How does a binder grip a surface where greasy side chains sit among charged and polar ones? This site on an RpiR family transcriptional regulator from Enterobacter cancerogenus mixes methionine, isoleucine, leucine and tyrosine with aspartates and asparagines. Covering it means displacing water, which is favorable around hydrocarbons but costly for polar groups left without partners.

The target sequence: MKNYIIKLKDNISKLAPGERKIAEYLLNNLDDLNGLSSKNMSMIVGVAQSSISKFCKKMGAKGFSELKLSLLLEHNKNQAEIKRNPHLHGSTNSNDTLPIIAEKLLHSNIESMRNTIDNLDF

The starting binder, a nanobody numbered sequentially rather than by an antibody scheme: QVQLQESGGGLVQPGGSLRLSCAASGFTFSRKSMRWYRQAPGEEREFVAFINRKGNWINYADSVKGRFTISRDNGKNTLYLQMNSLKPEDTAVYFCVAGGGYYGDSWGQGTQVTVSS

Co-folded model of the target and the binder:
């Protein structure tokens, strides 16, 4: 069973300080993992990239990319039960120019496609 | 077009305070994590502070913990950095950074902070 969210939660009190920083970041930023590189995470968390790689392997993943993908899939699966009612947040400002309105609609559609892809079982 | 405009930099004496602002436009501010970086002359850019999209997870570089406070106002599309107890080693150009975009991170032009007696 690849339930990394529960595994992180259950083990967090037993982790070394550097490992705990990694786990706390991941658990508190599950909505914001898409596009995250290990280099950026290393800087934000204050640990070496090699420590991130070692931690991912300790958790049973091949590396950061696999752990990140698994966390995203688990998180989106949990959110799919809540999001059976579509969230229509197509807010546009009446002061927006036509180019701004088009960009906002494009960005909203991209985010909707990402959520759909993230909810797929592969 | 993504735009990040920093302001609030200037000259201040040691022990003083400054508040930096970053006005954001051209993207959905509330969907982006935000960061402050700084760069002293001849140095590489250094991480200062991070705030997630909701503003409920924050981290700082060890060198600024307890002195700096990052915050955001998603209603005003503005990122802030309150800098207290400033030291000469805080002298740098400070950059506002929006992360996690399709094309990578977006950077502002920077604002100069100079701490000198």
């Amino acid at each position: 069973m690849k339930n990394y969210i529960i595994k992180l939660k259950d083990n967090i009190s037993k982790l070394a300080p550097g490992e705990r920083k990694i786990a706390e970041y991941l658990l508190n930023n599950l909505d914001d993992l898409n596009g995250l590189s290990s280099k950026n995470m290393s800087m934000i968390v204050g640990v070496a990239q090699s420590s991130i790689s070692k931690f991912c392997k300790k958790m049973g993943a091949k590396g950061f990319s696999e752990l990140k993908l698994s966390l995203l899939l688990e998180h989106n699966k949990n959110q799919a039960e809540i999001k059976r009612n579509p969230h229509l947040h197509g807010s546009t400002n009446s002061n927006d120019t036509l180019p701004i309105i088009a960009e906002k609609l494009l960005h909203s559609n991209i985010e909707s496609m990402r959520n759909t892809i993230d909810n797929l079982d592969f | 077009q993504v735009q990040l405009q920093e302001s609030g930099g200037g000259l201040v004496q040691p022990g003083g305070s400054l508040r930096l602002s970053c006005a954001a436009s051209g993207f959905t501010f509330s969907r982006k994590s935000m960061r402050w970086y700084r760069q002293a002359p001849g140095e590489e850019r250094e991480f200062v502070a991070f705030i997630n999209r909701k503003g409920n997870w924050i981290n700082y570089a060890d060198s600024v913990k307890g002195r700096f406070t990052i915050s955001r106002d998603n209603g005003k599309n503005t990122l802030y950095l309150q800098m207290n107890s400033l030291k000469p080693e805080d002298t740098a150009v400070y950059f506002c950074v929006a992360g996690g975009g399709y094309y990578g991170d977006s950077w502002g032009q920077g604002t100069q902070v100079t701490v000198s007696s």

All structures and binding effects here are computed, so experiments might disagree. Each step alters the baseline, the best design so far, and only swaps that improve on it are kept.

Does R53→D strengthen binding? No, predicted binding gets weaker. In CDR2, R53 lies against the target's D31 and D32 and hydrogen bonds to the D31 backbone. The variant has no reliable pose, plausibly because its new negative charge faces that acidic pair.

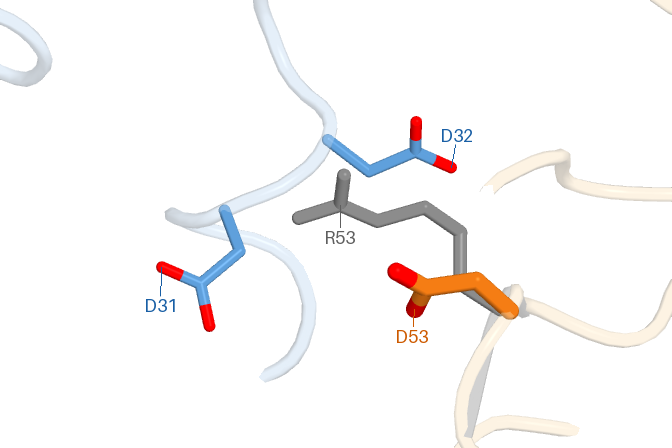
R53→D beside target D31 and D32, with the old side chain gray, the new one orange and target residues blue. These views use one predicted model apiece and draw its polar contacts as dashes; the description keeps to bonds found in a majority of the models.

Is binding gained or reduced with W57→S? Reduced, in the prediction. This CDR2 tryptophan spreads across the target's Y25, N28, N29 and I44. Serine is probably too small to cover that surface, and the binder can no longer be placed with confidence.

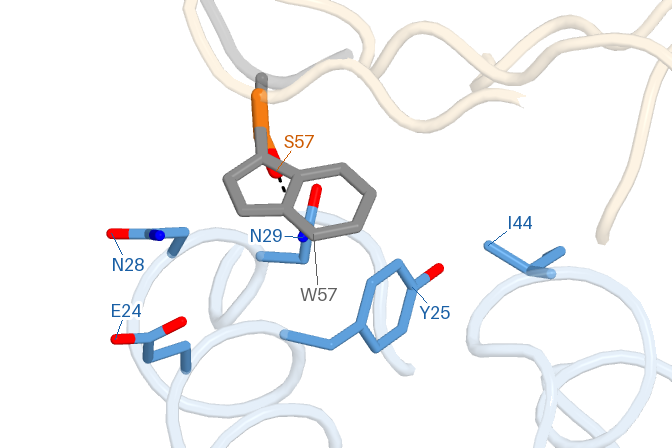
W57→S near target Y25, N28, N29 and I44.

Would the W57→F variant bind less well than the baseline? Yes, it is expected to, and its pose is uncertain. Phenylalanine is aromatic but smaller than tryptophan and lacks its polar NH, suggesting that a ring alone is insufficient here.

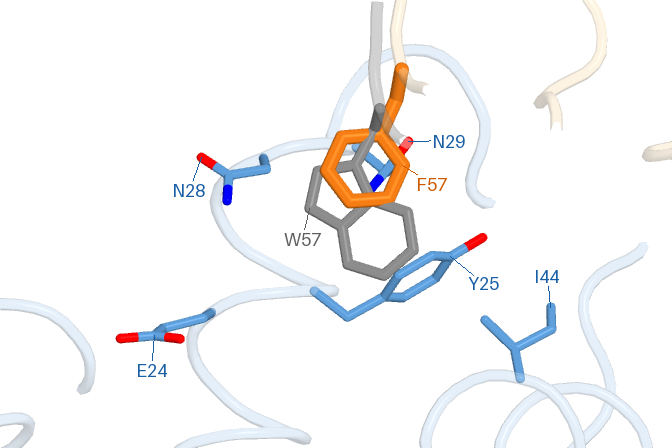
W57→F near target Y25, N28, N29 and I44.

How does S33→Y affect the binder? It probably underperforms the baseline. In CDR1, S33 hydrogen bonds to the target's D32. Tyrosine carries its hydroxyl much farther out, on a ring that may not fit, and no convincing complex emerges.

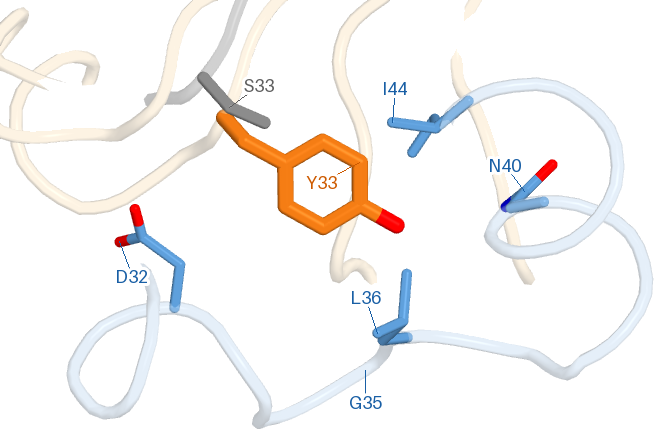
S33→Y with target D32, G35 and L36.

Does G100→F strengthen binding? Yes, predicted binding improves, and the swap is kept. The CDR3 glycine has no steady contact, whereas phenylalanine rests on the target's G35, L36, N40 and I44. The ring likely helps by burying exposed hydrophobic surface.

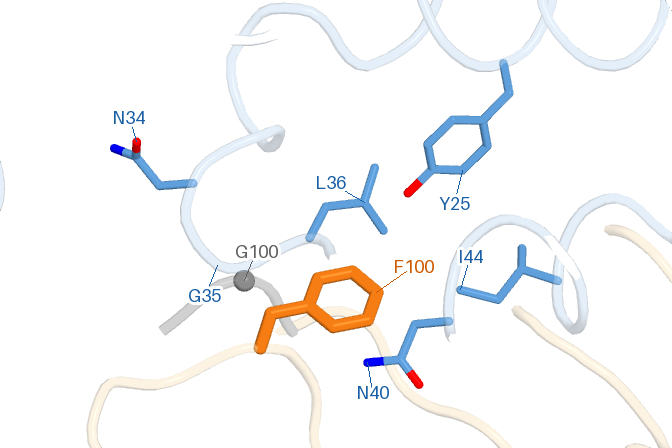
G100→F with target G35, L36, N40 and I44.

Is binding gained or reduced with R31→D and F100→I together? Greatly reduced, the model predicts, leaving no dependable pose. R31 in CDR1 has no steady contact, but aspartate adds negative charge to a binder facing an acidic loop, while isoleucine removes the ring that covers target L36 and I44. Either swap, or both, could be responsible.

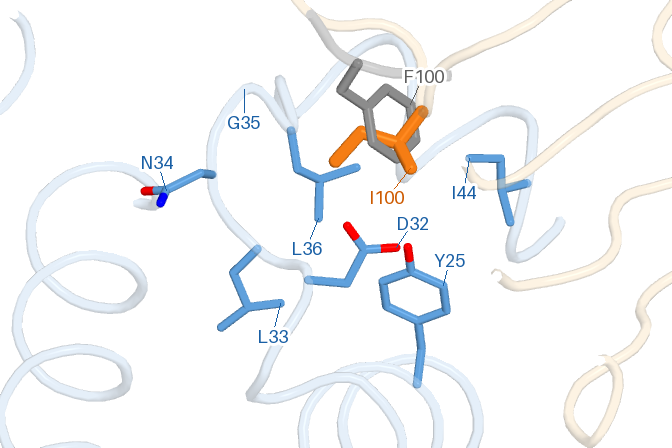
F100→I with target G35, L36 and I44.

Would the F50→W variant bind less well? Yes, far less well by prediction. F50 in CDR2 nestles against the target's Y25 and I44. The variant cannot be positioned reliably, perhaps because the larger indole crowds a spot that phenylalanine already fills.

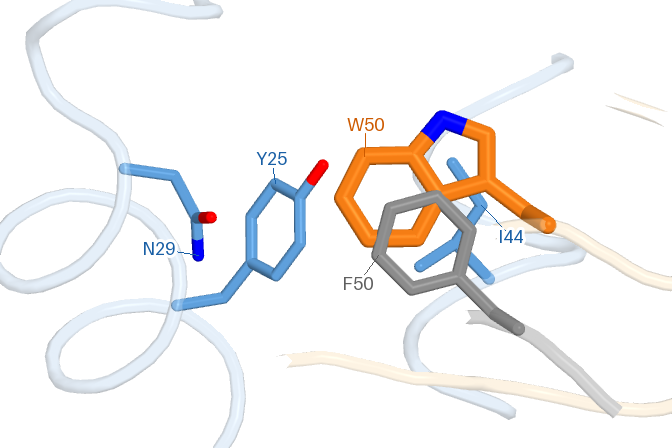
F50→W beside target Y25, N29 and I44.

How does F100→L compare with the baseline? It probably falls short. Of the ring's target partners, leucine keeps only L36. The pose shifts and the binder's Y102 settles against target G35, apparently without making up for the lost coverage.

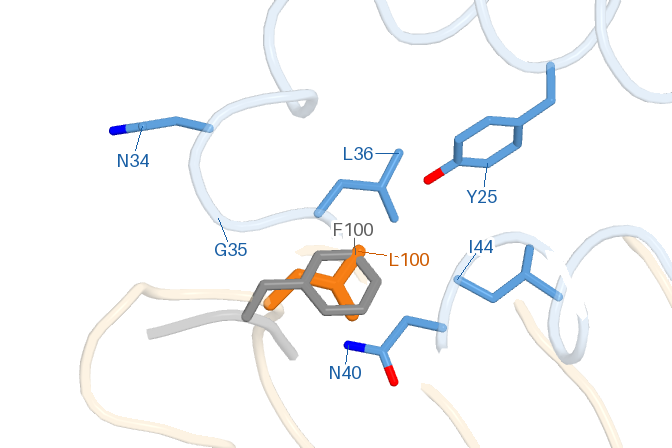
F100→L with target G35, L36, N40 and I44.

Does W57→Y strengthen binding? Yes, modelled binding improves, and Y57 joins the baseline. Tyrosine stays on the target's Y25 and N28 but leaves I44, and in the shifted pose the binder's N52 hydrogen bonds to the N28 backbone. Given the phenylalanine result, the hydroxyl seems to matter, perhaps by suiting these polar surroundings.

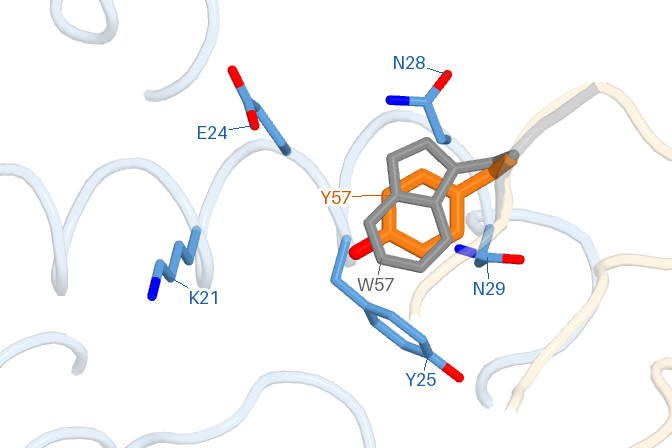
W57→Y near target E24, Y25, N28 and N29.

Is binding gained or reduced with K32→T? Sharply reduced, by prediction. Neither residue at this CDR1 position touches the target steadily. The binder's K54 gains a salt bridge to target D31, but its S33 loses the hydrogen bond to target D32, so K32 may help by holding its own loop in shape.

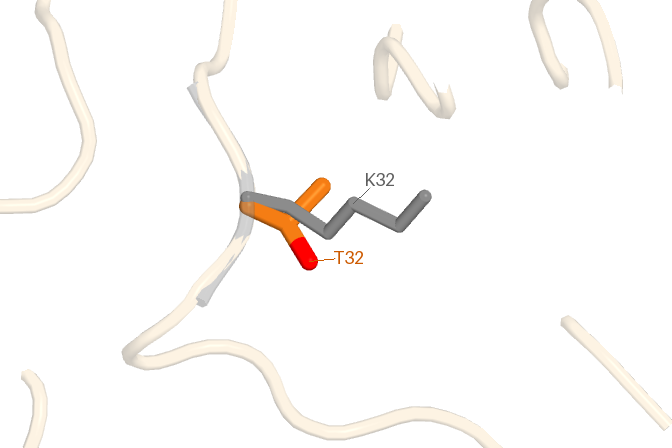
K32→T, with no target residue close enough to draw.

Would the S33→K variant bind less well? Yes, predicted binding is much weaker. Lysine might seem a natural partner for the target's D32, yet giving up serine's hydrogen bond leaves no trustworthy pose. As with tyrosine, the side chain may simply be too large.

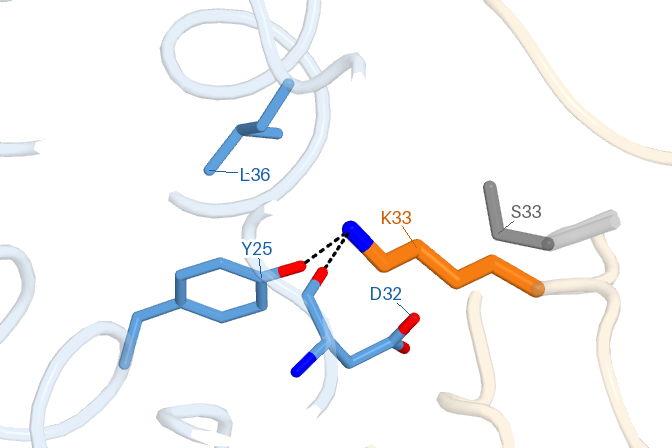
S33→K beside target Y25, D32 and L36.

What does D105→E do to the binder? It probably outperforms the baseline, and the swap is carried forward. D105 in CDR3 only grazes the target's N40, and glutamate makes no lasting contact, so the contacts do not explain the gain.

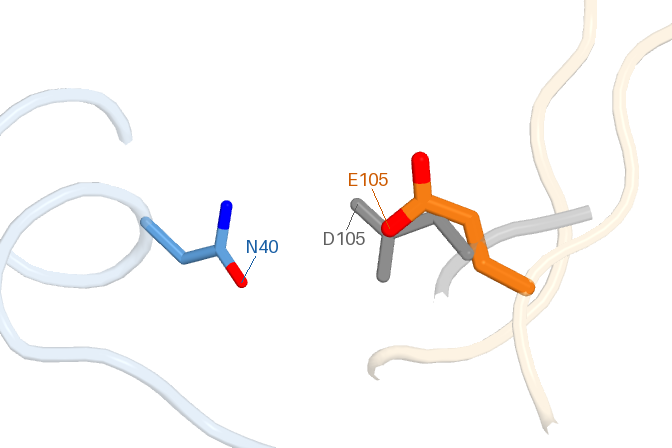
D105→E near target N40.

Does Y57→T strengthen binding? No, computed binding gets far weaker. In the current baseline, Y57 lies across the target's E24, Y25 and N28. Threonine keeps a hydroxyl but presumably cannot span that patch without a ring, and the pose becomes uncertain.

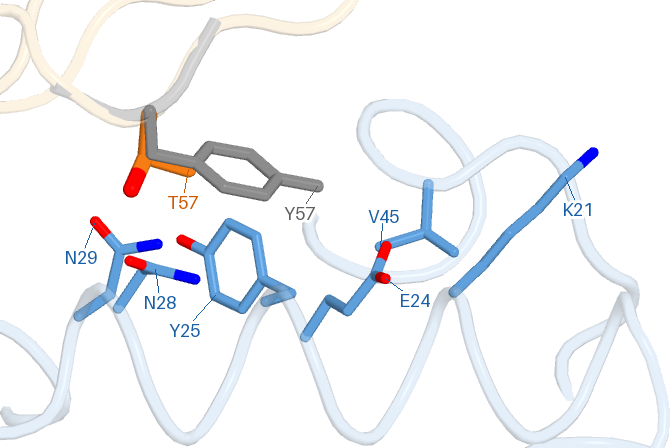
Y57→T near target E24, Y25 and N28.

Is binding gained or reduced with F100→L on this newer baseline? Reduced, by a wide predicted margin. Leucine touches the target's G35 and L36, and its backbone hydrogen bonds to N40, but it misses I44. Target N29 also trades packing with the binder's F50 for a hydrogen bond to N52. The added polar contacts seem a poor substitute for the ring.

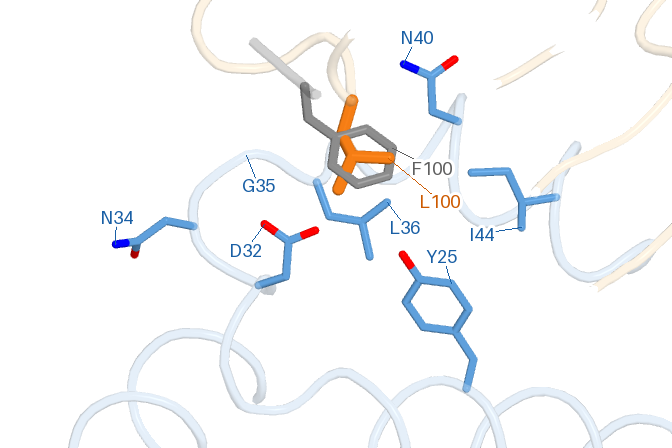
F100→L among target G35, L36, N40 and I44.

Would the Y57→W variant bind less well than the baseline? Yes, much less well in the model. Tryptophan touches target E24 and Y25 but loses N28. Elsewhere, the binder's R35 and F47 come off target I44, and F50 comes off N29. Although binder N52 gains a hydrogen bond to target N29, and N59 gains contacts with M43 and I44, the bigger ring appears to unsettle the wider packing.

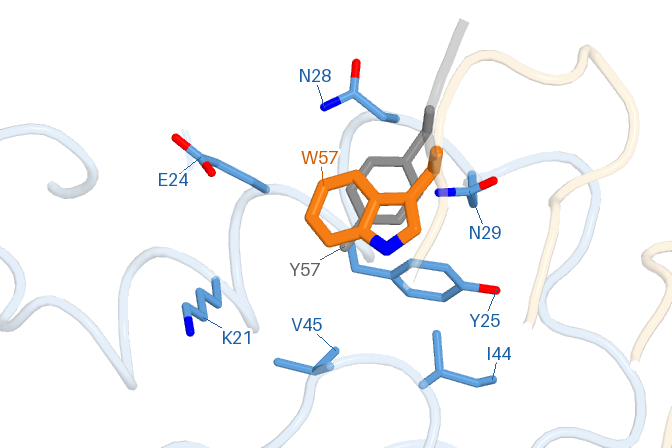
Y57→W with target E24, Y25, N28 and I44.

How does N52→H fare against the baseline? It probably does far worse. N52 in CDR2 hydrogen bonds to the backbone of target N28. Histidine's bulkier ring may be unable to reproduce that geometry, and the model finds no clear placement for the binder.

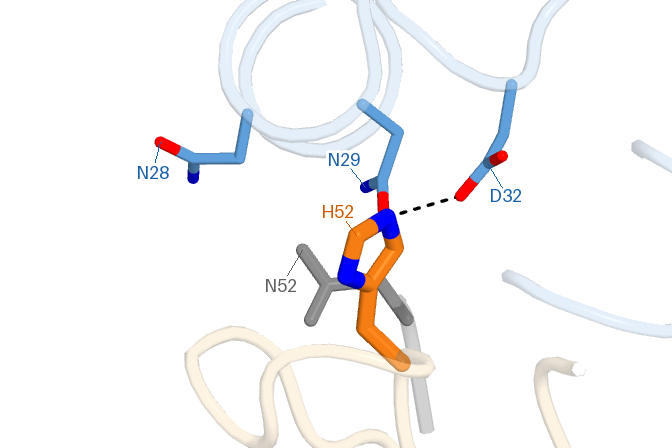
N52→H beside target N28, N29 and D32.

Do R31→K and N59→T together strengthen binding? Yes, by prediction, and both are kept. The binder's K31 brushes the target's D32. In CDR2, T59 preserves the hydrogen bond to the backbone of target I44 and also packs against that residue, plausibly through its methyl group. Neither swap is tested alone, so the credit cannot be assigned.

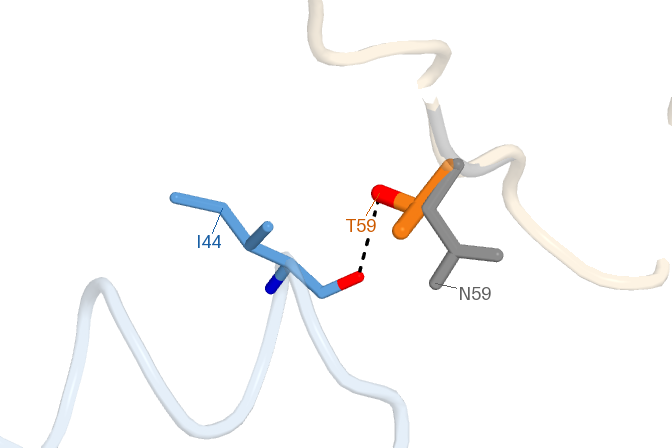
N59→T beside target I44.

Is binding gained or reduced with F100→L once K31 and T59 are in place? Reduced, in the prediction, so F100 stays. Leucine packs only against target L36, with a backbone hydrogen bond to N40. The binder's Y102 leans on target G35 and takes over G101's backbone bond to it, while N52 bonds to target N29. Once more, rearranging seems not to replace the ring's reach to I44.

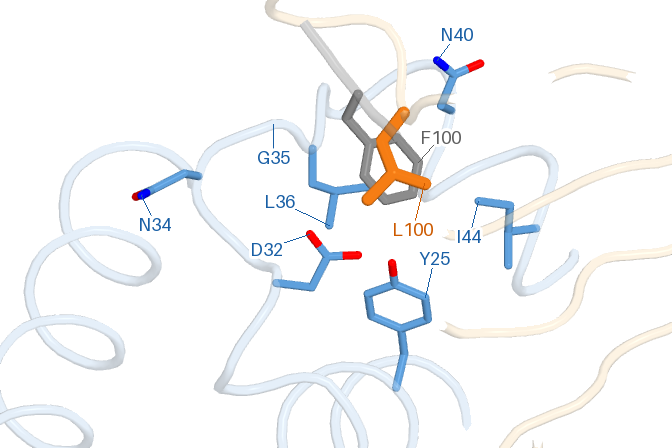
F100→L alongside target G35, L36, N40 and I44.

The best design overall carries R31→K, W57→Y, N59→T, G100→F and D105→E, and is predicted to bind far better than the starting nanobody, with a confidently modelled interface.

Its sequence: QVQLQESGGGLVQPGGSLRLSCAASGFTFSKKSMRWYRQAPGEEREFVAFINRKGNYITYADSVKGRFTISRDNGKNTLYLQMNSLKPEDTAVYFCVAGFGYYGESWGQGTQVTVSS

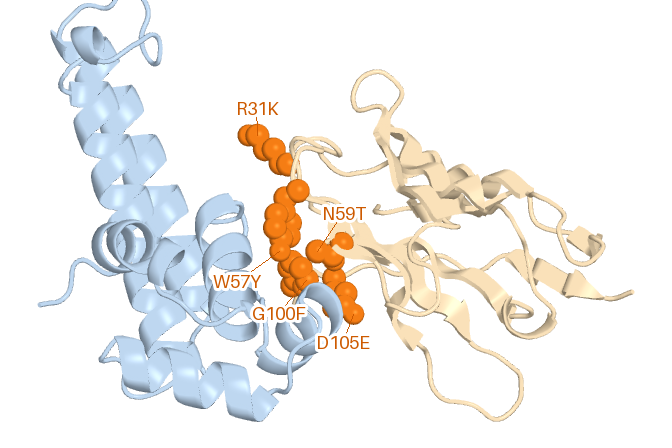
The whole final complex, with the target pale blue, the binder pale orange and side chains that differ from the start as orange spheres.

What does this target want from a binder? The predictions favor broad coverage around its I44. The binder's framework supplies R35, Y37 and F47 over target M43 and I44, while F50 bridges target Y25 and I44, and F100 reaches from G35 and L36 to N40 and I44. Phenylalanine is the best residue tried at both 50 and 100. Position 57 prefers tyrosine, a ring with a polar tip, against target Y25 and N28.

Around that packing, the predictions favor compact hydrogen bonding side chains: binder S33 for target D32, N52 for the N28 backbone and T59 for the I44 backbone. The binder's R53 supplies a positive charge for target D31. Its K32 and E105 are worth keeping despite having no steady contact. The changes to avoid are an acid at 53, extra bulk at 33, 50 or 52, a small side chain or a different ring at 57, and leucine in place of the ring at 100.